# Design review: a minibinder against a bacterial pirin-domain protein

The target was a bacterial Pirin N-terminal domain-containing protein, possibly a single domain of it: MNTAATVFARAIVHRTRGAQHGPVTRLMSPGRLGRQLKPFVFLDWFDLDLSAGRQGFGLHPHSGIATFTWLLEGEAVYEDTTGAKGVLPAGGVEWMRAGKGVWHASEPTAASRRMTGFQLWLALPAELELAPAESMYLAPEHIPRQGPARVLLGGYGGLRSPIPSPVGVTYLAVSLKDGERWTFTPPAGHDVAWVALNAGSLRVAGEDAPLAAGEMAAFAETGAAIEFVAAGDAAFVLGSAPKHPHDLALGYYSVHSRAETLAAGEAEIERIGAELRAQGRL

The starting design was a minibinder of 63 residues: SEEENLREAVRKAMEEVGRDAPEEEIVRAAFRLILSGEVDMNPESMGFERAKRELKKIVEELR

Predicted starting complex, target first:
């Protein structure tokens, strides 16, 4: 008789509903959960009710990281200091490799009634922390879909995101119908894994309590597959990656691997900010 | 409240770098504490430049 390997459910090691401030809920911060889940260092859920007053995200800087925004609802007028500007439709994404430094903004279009989505930050490989800033904005039809998953970054099911992420992550937007089972098998070496729900309820194999909308969970760093069952129609994002090998140096909307590159990045942010102020844009 | 959270960030920053440290050093540390999640505050609700001005005012008040 062949000895079967014992498969244990991949445990949840942290659960949180984050901290809500107005229309934004911070689920992961670089000084807290982001230390454990690096290269994922920051995650916000935003939910702007535009009938209650027009609000967007004014120009703000980043250095040392890449930001990734998935806009679920609403349309956003965007601009950034790489020179990109335009309108991002609902379901679209913004990739912003800040590198040395970038400023960006997004404001809802006049027609938008609500603006919802996730903003994620990734710690960059050390050699890219001072690279020139670059960005890419994609409409939803350019985001690959395999079964219940949209491939926001990395690969899944033989498909790859067109975003040229230098960080070896998998980032998926997943929708499951009531009672639907779905197993995520991480790529080899992806010890870091987490989910964050924006709708419904999600049972995780081996866990007694389901995850509810508004919750984020981090998994044990085993690389094991994770089995999900939706209770009601569930929607969530999932992140998976090899552990980022550096301690985090934290600064102005910025994360670097070393104090000297952080200082250079903060200087670049200030230089660009002075230019924006001189133009009356701050 | 946002104001009380900004004050907490400044208090912690002063403990970390010294009450007599240059204003810019205290403000930098306060921003790090806010963005790291060590102080429970969402800086996007205020904007970068406005938050910077408010932190400077608080440094003067607490010295």
């Amino acid at each position: 008789m062949n000895t079967a390997a014992t498969v244990f459910a991949r445990a949840i090691v942290h659960r949180t509903r984050g901290a809500q401030h107005g229309p934004v809920t911070r689920l992961m911060s670089p000084g807290r959960l982001g230390r454990q889940l690096k290269p994922f260092v920051f995650l916000d859920w935003f939910d702007l009710d535009l009938s209650a007053g027009r609000q967007g995200f004014g120009l703000h800087p980043h250095s040392g990281i890449a930001t990734f925004t998935w806009l679920l609802e609403g349309e956003a007028v965007y601009e950034d200091t790489t020179g990109a500007k335009g309108v991002l439709p609902a379901g679209g994404v913004e990739w912003m490799r800040a590198g040395k430094g970038v400023w960006h903004a997004s404001e809802p279009t006049a027609a938008s009634r609500r603006m919802t989505g996730f903003q994620l930050w990734l710690a960059l490989p050390a050699e890219l922390e001072l690279a020139p800033a670059e960005s890419m904005y994609l409409a939803p039809e350019h985001i690959p879909r395999q079964g219940p998953a949209r491939v926001l970054l990395g690969g899944y099911g033989g498909l790859r995101s067109p975003i040229p992420s230098p960080v070896g992550v998998t980032y998926l937007a997943v929708s499951l119908k009531d009672g639907e089972r779905w197993t995520f098998t991480p790529p080899a070496g992806h010890d870091v894994a987490w989910v964050a729900l924006n709708a419904g309820s999600l049972r995780v194999a081996g866990e007694d309590a389901p995850l509810a909308a508004g919750e984020m969970a981090a998994f044990a760093e085993t690389g094991a597959a994770i089995e999900f069952v939706a209770a009601g129609d569930a929607a969530f994002v999932l992140g998976s990656a090899p552990k980022h090998p550096h301690d985090l140096a934290l600064g102005y909307y910025s994360v670097h691997s070393r104090a000297e590159t952080l200082a250079a990045g903060e200087a670049e942010i200030e230089r660009i900010g002075a230019e924006l102020r001189a133009q009356g844009r701050l | 409240s946002e104001e009380e959270n900004l004050r907490e960030a400044v208090r912690k920053a002063m403990e970390e770098v010294g009450r007599d440290a240059p204003e810019e050093e205290i403000v930098r540390a306060a921003f790090r504490l806010i963005l790291s999640g060590e102080v429970d505050m969402n800086p996007e609700s205020m904007g970068f430049e406005r938050a910077k001005r408010e932190l400077k005012k608080i440094v003067e008040e607490l010295r």

The site combined strands and loops of the target with a charged helix bearing E266, E270 and R277. From the binder's second helix, R28, F31 and L35 lay against the target's Y252 and Y253 loop, and R28 formed a salt bridge with target E266. The binder loop that followed ran past target A19, H21, R26 and D44. From the third helix, F48 rested among target P61, W103, Y252 and Y253, while E49 and K52 paired with target R277 and E270, respectively.

All structures and outcomes here came from computational prediction, and none from an assay.

## 1. M41->G

With the loop mutation M41->G, the binder was predicted to bind the target more strongly than the starting design did. The methionine had only grazed target H21 and R26, whereas the glycine hydrogen-bonded to both through its backbone. Removing a bulky, little-used side chain probably let the main chain approach these polar groups, and glycine's conformational freedom may have helped. This variant became the running best.

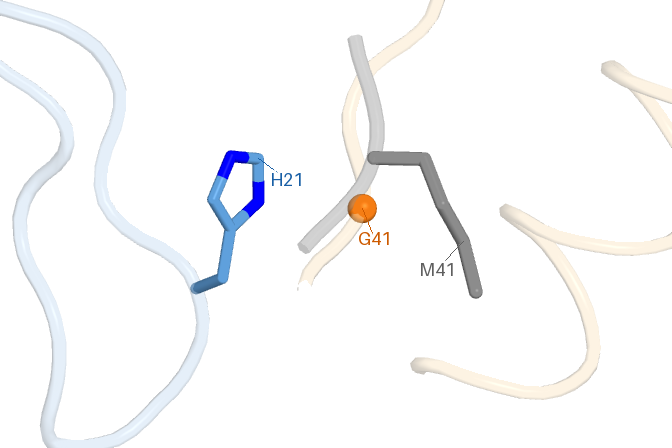
M41->G beside target H21, with the old side chain in gray, the new one in orange and target residues in blue. Throughout, dashed lines are the polar contacts of just the one model drawn; the text follows the consensus of the predictions, so the two can differ.

## 2. K52->N

What K52->N did to predicted binding, relative to the running best, was essentially nothing. In the third helix, the lysine had formed a salt bridge with target E270 while sitting near the like-charged target R277. Asparagine made no lasting contact. Binder R28 switched its salt bridge from target E266 to E270, and binder E44 lost contact with target H60. Giving up an attraction together with a repulsion may have evened out. The mutation was not kept.

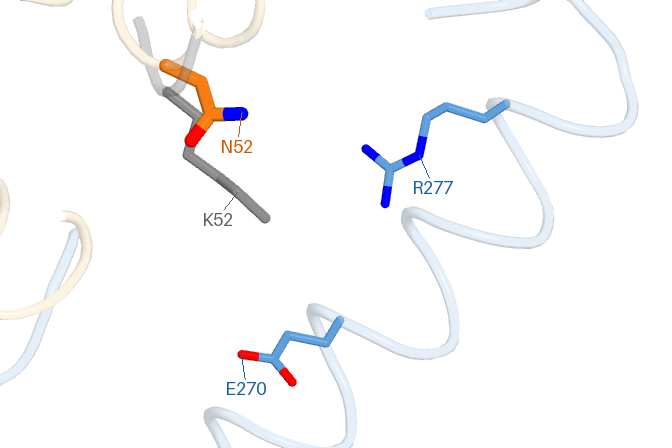
K52->N with target E270 and R277.

## 3. P43->N

Incorporating P43->N boosted predicted affinity by a large margin. The loop proline had rested against target Y253, and asparagine kept that contact while adding a hydrogen bond from its backbone to the same tyrosine. Binder S45 gained a main-chain hydrogen bond with target G58, and binder L35 reached target L250, although the salt bridge between binder K52 and target E270 disappeared.

Proline restricts the backbone and lacks an amide hydrogen, so replacing it plausibly let the loop settle into a better bonding arrangement. How much depended on asparagine in particular remained unknown. The running best now carried M41->G + P43->N.

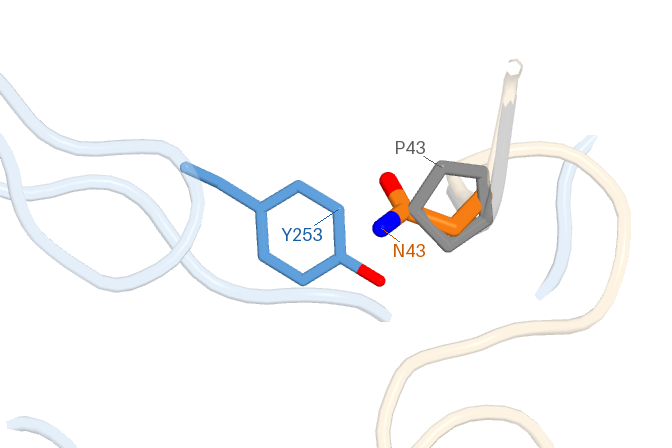
P43->N with target Y253.

## 4. K52->R

Edited by K52->R, the binder was expected to bind about as strongly as the running best. By now the lysine had no salt bridge and simply lay near target R277. Arginine restored the pairing with target E270 but remained close to R277, whose positive charge may have offset the benefit. Lysine was retained.

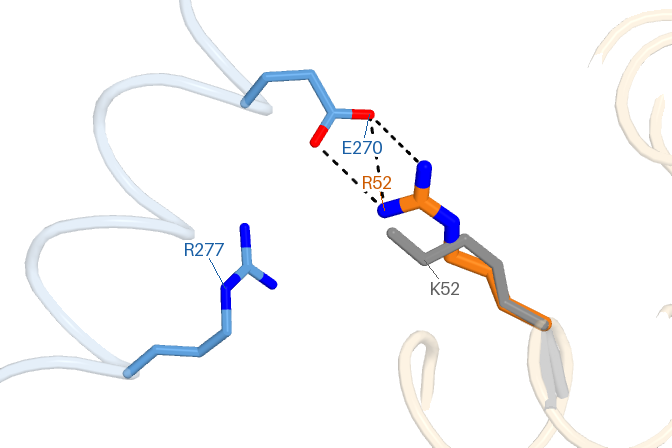
K52->R alongside target E270 and R277.

## 5. E44->K

The E44->K variant had essentially no effect on modelled binding. The loop glutamate had sat near the like-charged target D44, touched target H60 and Y253, and shared a main-chain hydrogen bond with target G58. Lysine lost that bond but kept the H60 and Y253 contacts, extended to target F42 and W121, and hydrogen-bonded to target Q119. Binder N42 also gained a hydrogen bond to target R26, and binder S45 met target F57.

The charge reversal and added packing looked favorable, and the contacts did not clearly explain why they brought no gain. The running best kept E44.

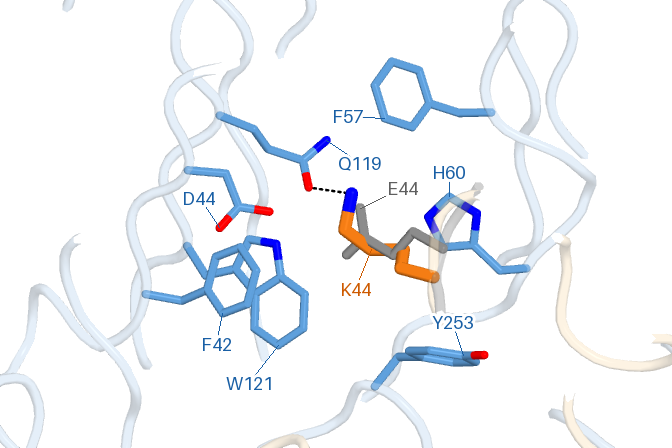
E44->K among target F42, D44, F57, H60, Q119, W121 and Y253.

## 6. E44->P

Introducing E44->P sharply reduced predicted affinity. Proline lay against target H21, V24 and F57, giving up the glutamate's backbone bond with target G58 and its contacts with H60 and Y253. The backbone hydrogen bonds from binder G41 to target R26 and from binder N43 to target Y253 were lost too, as was the contact of binder L35 with target L250.

Because lysine had been tolerated here, the likely cause was proline's constraint on the shape of the loop more than the missing negative charge. The mutation was dropped.

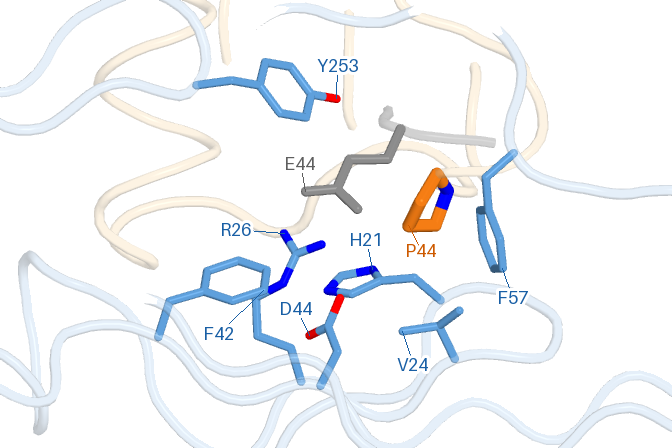
E44->P with target H21, V24, R26, F42, D44, F57 and Y253.

## 7. E2->Q

With E2->Q, the binder was predicted to hold the target about as strongly as before. Neither glutamate nor glutamine made a persistent target contact from this position at the start of the first helix, which probably explained why removing the charge mattered so little. The running best was unchanged.

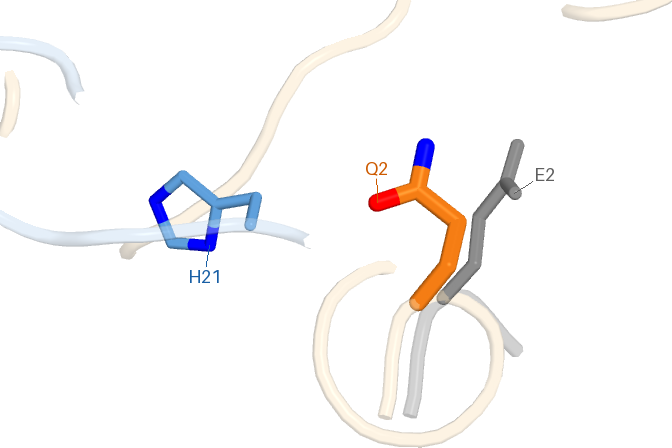
E2->Q, shown with target H21.

## 8. N42->P

Relative to the running best, the effect of N42->P was to reduce computed binding. The loop asparagine had leaned on target H21 and V24, while proline made no stable contact. Neighboring binder N43 left target Y253, instead touching target V24 and hydrogen-bonding to the backbone of H21. Binder G41 lost its bond to target R26, and binder S45 picked up a contact with target F57.

As at position 44, proline appeared to rearrange the loop, and the new contacts did not seem to repay those lost. N42 stayed.

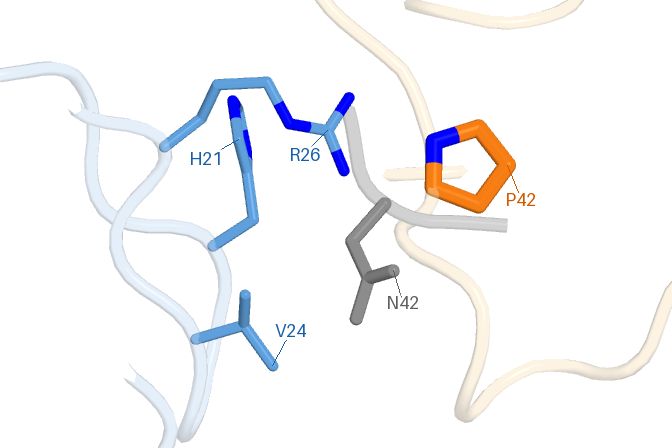
N42->P with target H21, V24 and R26.

## 9. F48->Y

Incorporating F48->Y greatly reduced modelled affinity. From the third helix, phenylalanine had nestled among target H60, P61, W103, Y252 and Y253 and formed a main-chain hydrogen bond with target L59. Tyrosine retained only the contacts with P61, W103 and Y252. Binder S45 also lost its backbone bond with target G58, and binder L35 parted from target L250.

The added hydroxyl needs both room and a hydrogen-bond partner. This largely aromatic pocket probably could not accommodate it without displacing the ring and the nearby backbone. Phenylalanine was retained.

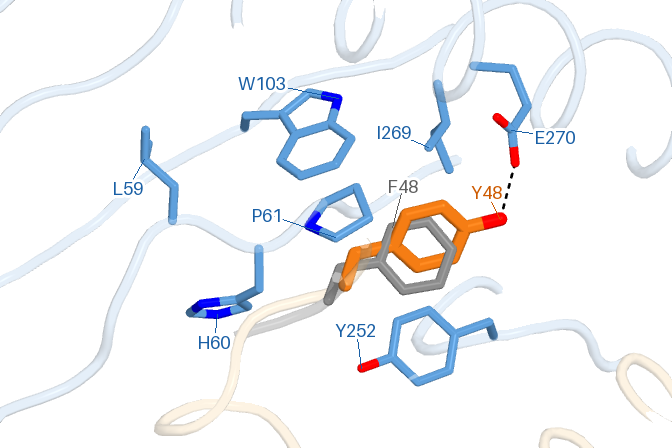
F48->Y among target L59, H60, P61, W103, Y252, I269 and E270.

## 10. N5->E

A binder carrying N5->E was expected to bind about as strongly as the running best. In the first helix, asparagine had hydrogen-bonded to target H21, and glutamate did the same, so the added charge seemed to offer no advantage. Binder G37 lost its backbone hydrogen bond to target R32 at no evident cost. The mutation was not carried forward.

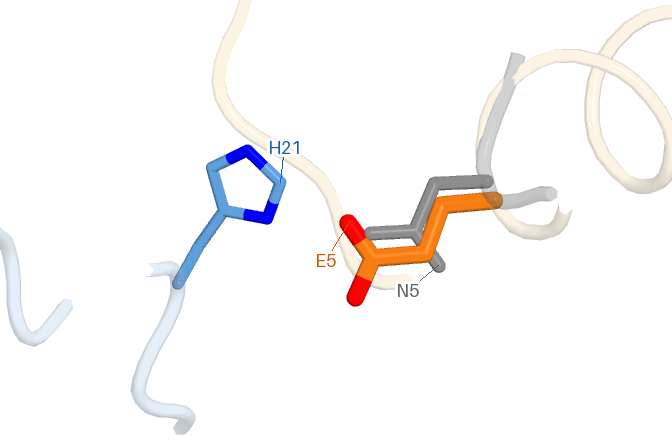
N5->E with target H21.

## 11. E2->D

The E2->D variant did essentially nothing to predicted binding. Aspartate kept the negative charge on a shorter side chain and, like glutamate, had no regular partner on the target. Together with E2->Q, this suggested that the tip of the first helix lay outside the working interface. E2 remained.

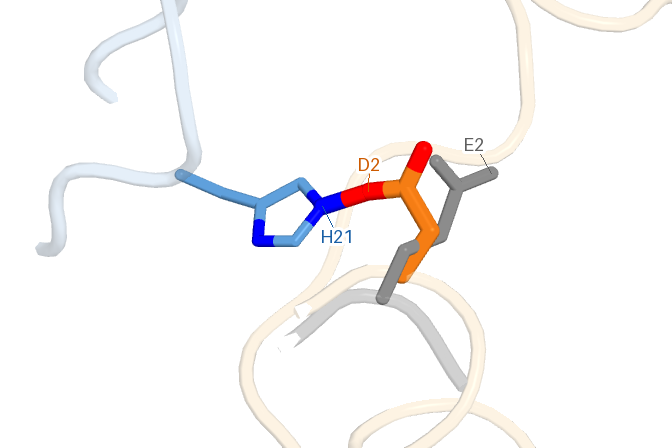
E2->D, shown with target H21.

## 12. K52->E

Introducing K52->E caused a large fall in predicted affinity, even though glutamate turned the lysine's like-charge encounter with target R277 into a salt bridge. Elsewhere, binder R28 moved from target E266 to E270, and binder L35 lost its packing against target P30 and F42. Binder R32 gained contact with target G251, and the backbone of binder S36 bonded to target S29.

Lysine, asparagine and arginine had all been tolerated, which pointed to the negative charge. Placed near target E270, it may have shifted the binder and loosened L35. The R28 switch alone was an unlikely cause, since it had also accompanied K52->N. The variant was set aside.

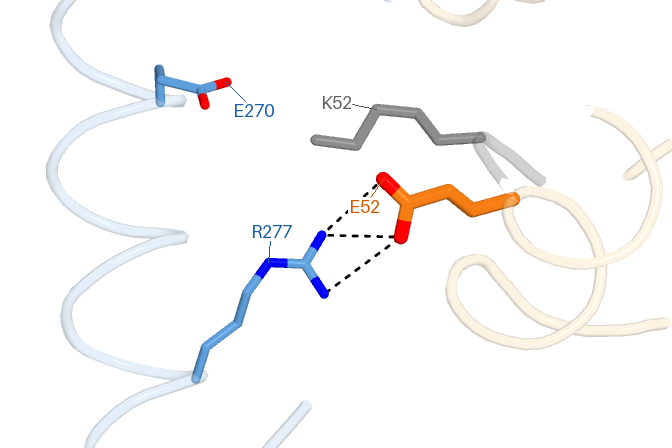
K52->E beside target E270 and R277.

## 13. N5->T

Edited by N5->T, the binder was computed to bind about as strongly as before. Threonine only brushed target H21, giving up the asparagine's hydrogen bond. Meanwhile binder D40 gained contact with target A19, and binder N43 added a hydrogen bond to target Y253. Either the bond to H21 was worth little or these gains made up for it. The running best kept N5.

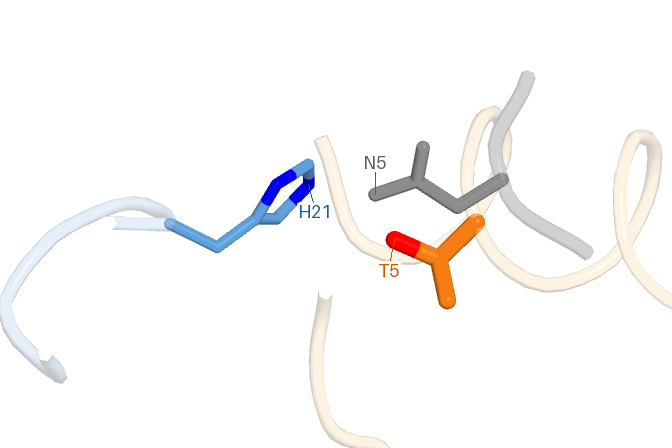
N5->T beside target H21.

## 14. L35->M

What L35->M did to predicted binding was to reduce it steeply. From the second helix, leucine had fitted against target P30, F42, W121, L250 and Y253, and methionine held on to only W121 and Y253. Also lost were the salt bridge from binder R28 to target E266, the backbone bond from binder N43 to target Y253, and the contact of binder E44 with target H60.

Both side chains are hydrophobic, so shape was the probable difference: branched leucine seemed to fill a space that the longer, more flexible methionine fitted poorly. The mutation was not kept.

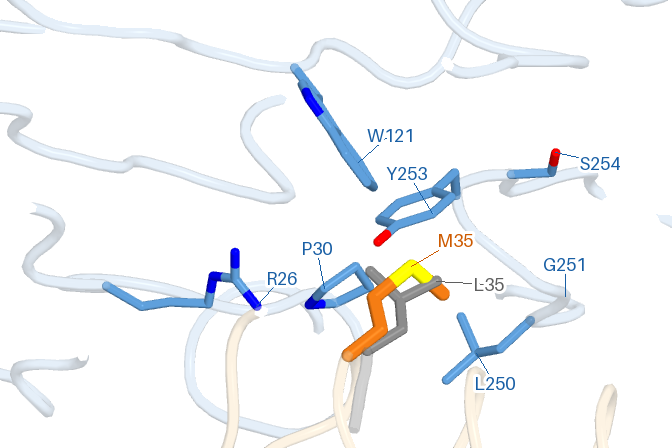
L35->M among target R26, P30, W121, L250, G251, Y253 and S254.

## The resulting design and what the target favored

The best design overall was M41->G + P43->N. It was predicted to bind far better than the starting design, and its interface was modelled with confidence.

Its sequence was: SEEENLREAVRKAMEEVGRDAPEEEIVRAAFRLILSGEVDGNNESMGFERAKRELKKIVEELR

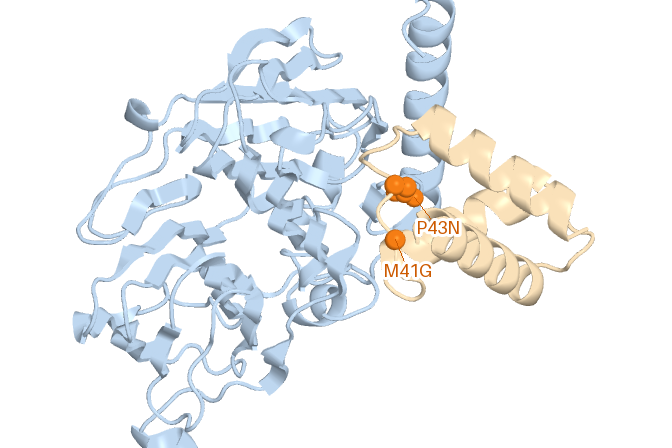
The whole final complex, with the target in pale blue, the binder in pale orange and the side chains that differ from the start as orange spheres.

The predictions favored closely fitted hydrophobic anchors around target Y253: leucine at binder position 35 and phenylalanine at 48. Even the conservative replacements methionine and tyrosine were costly. Binder F31 against the target tyrosines, R28 paired with target E266, and E49 paired with target R277 also belonged to the final interface, though none was mutated.

Between the anchors, the predictions favored a loop whose backbone could hydrogen-bond to target R26, G58 and Y253. Glycine at binder position 41 and asparagine at 43 suited it, and proline was the poorer choice at each of positions 42, 43 and 44.

Binder positions 2 and 5 were indifferent to the polar replacements tried, and position 44 accepted either charge. Position 52 tolerated a positive side chain or asparagine, but the predictions argued against glutamate there, and against judging a new salt bridge without checking that the anchors and loop stayed in place.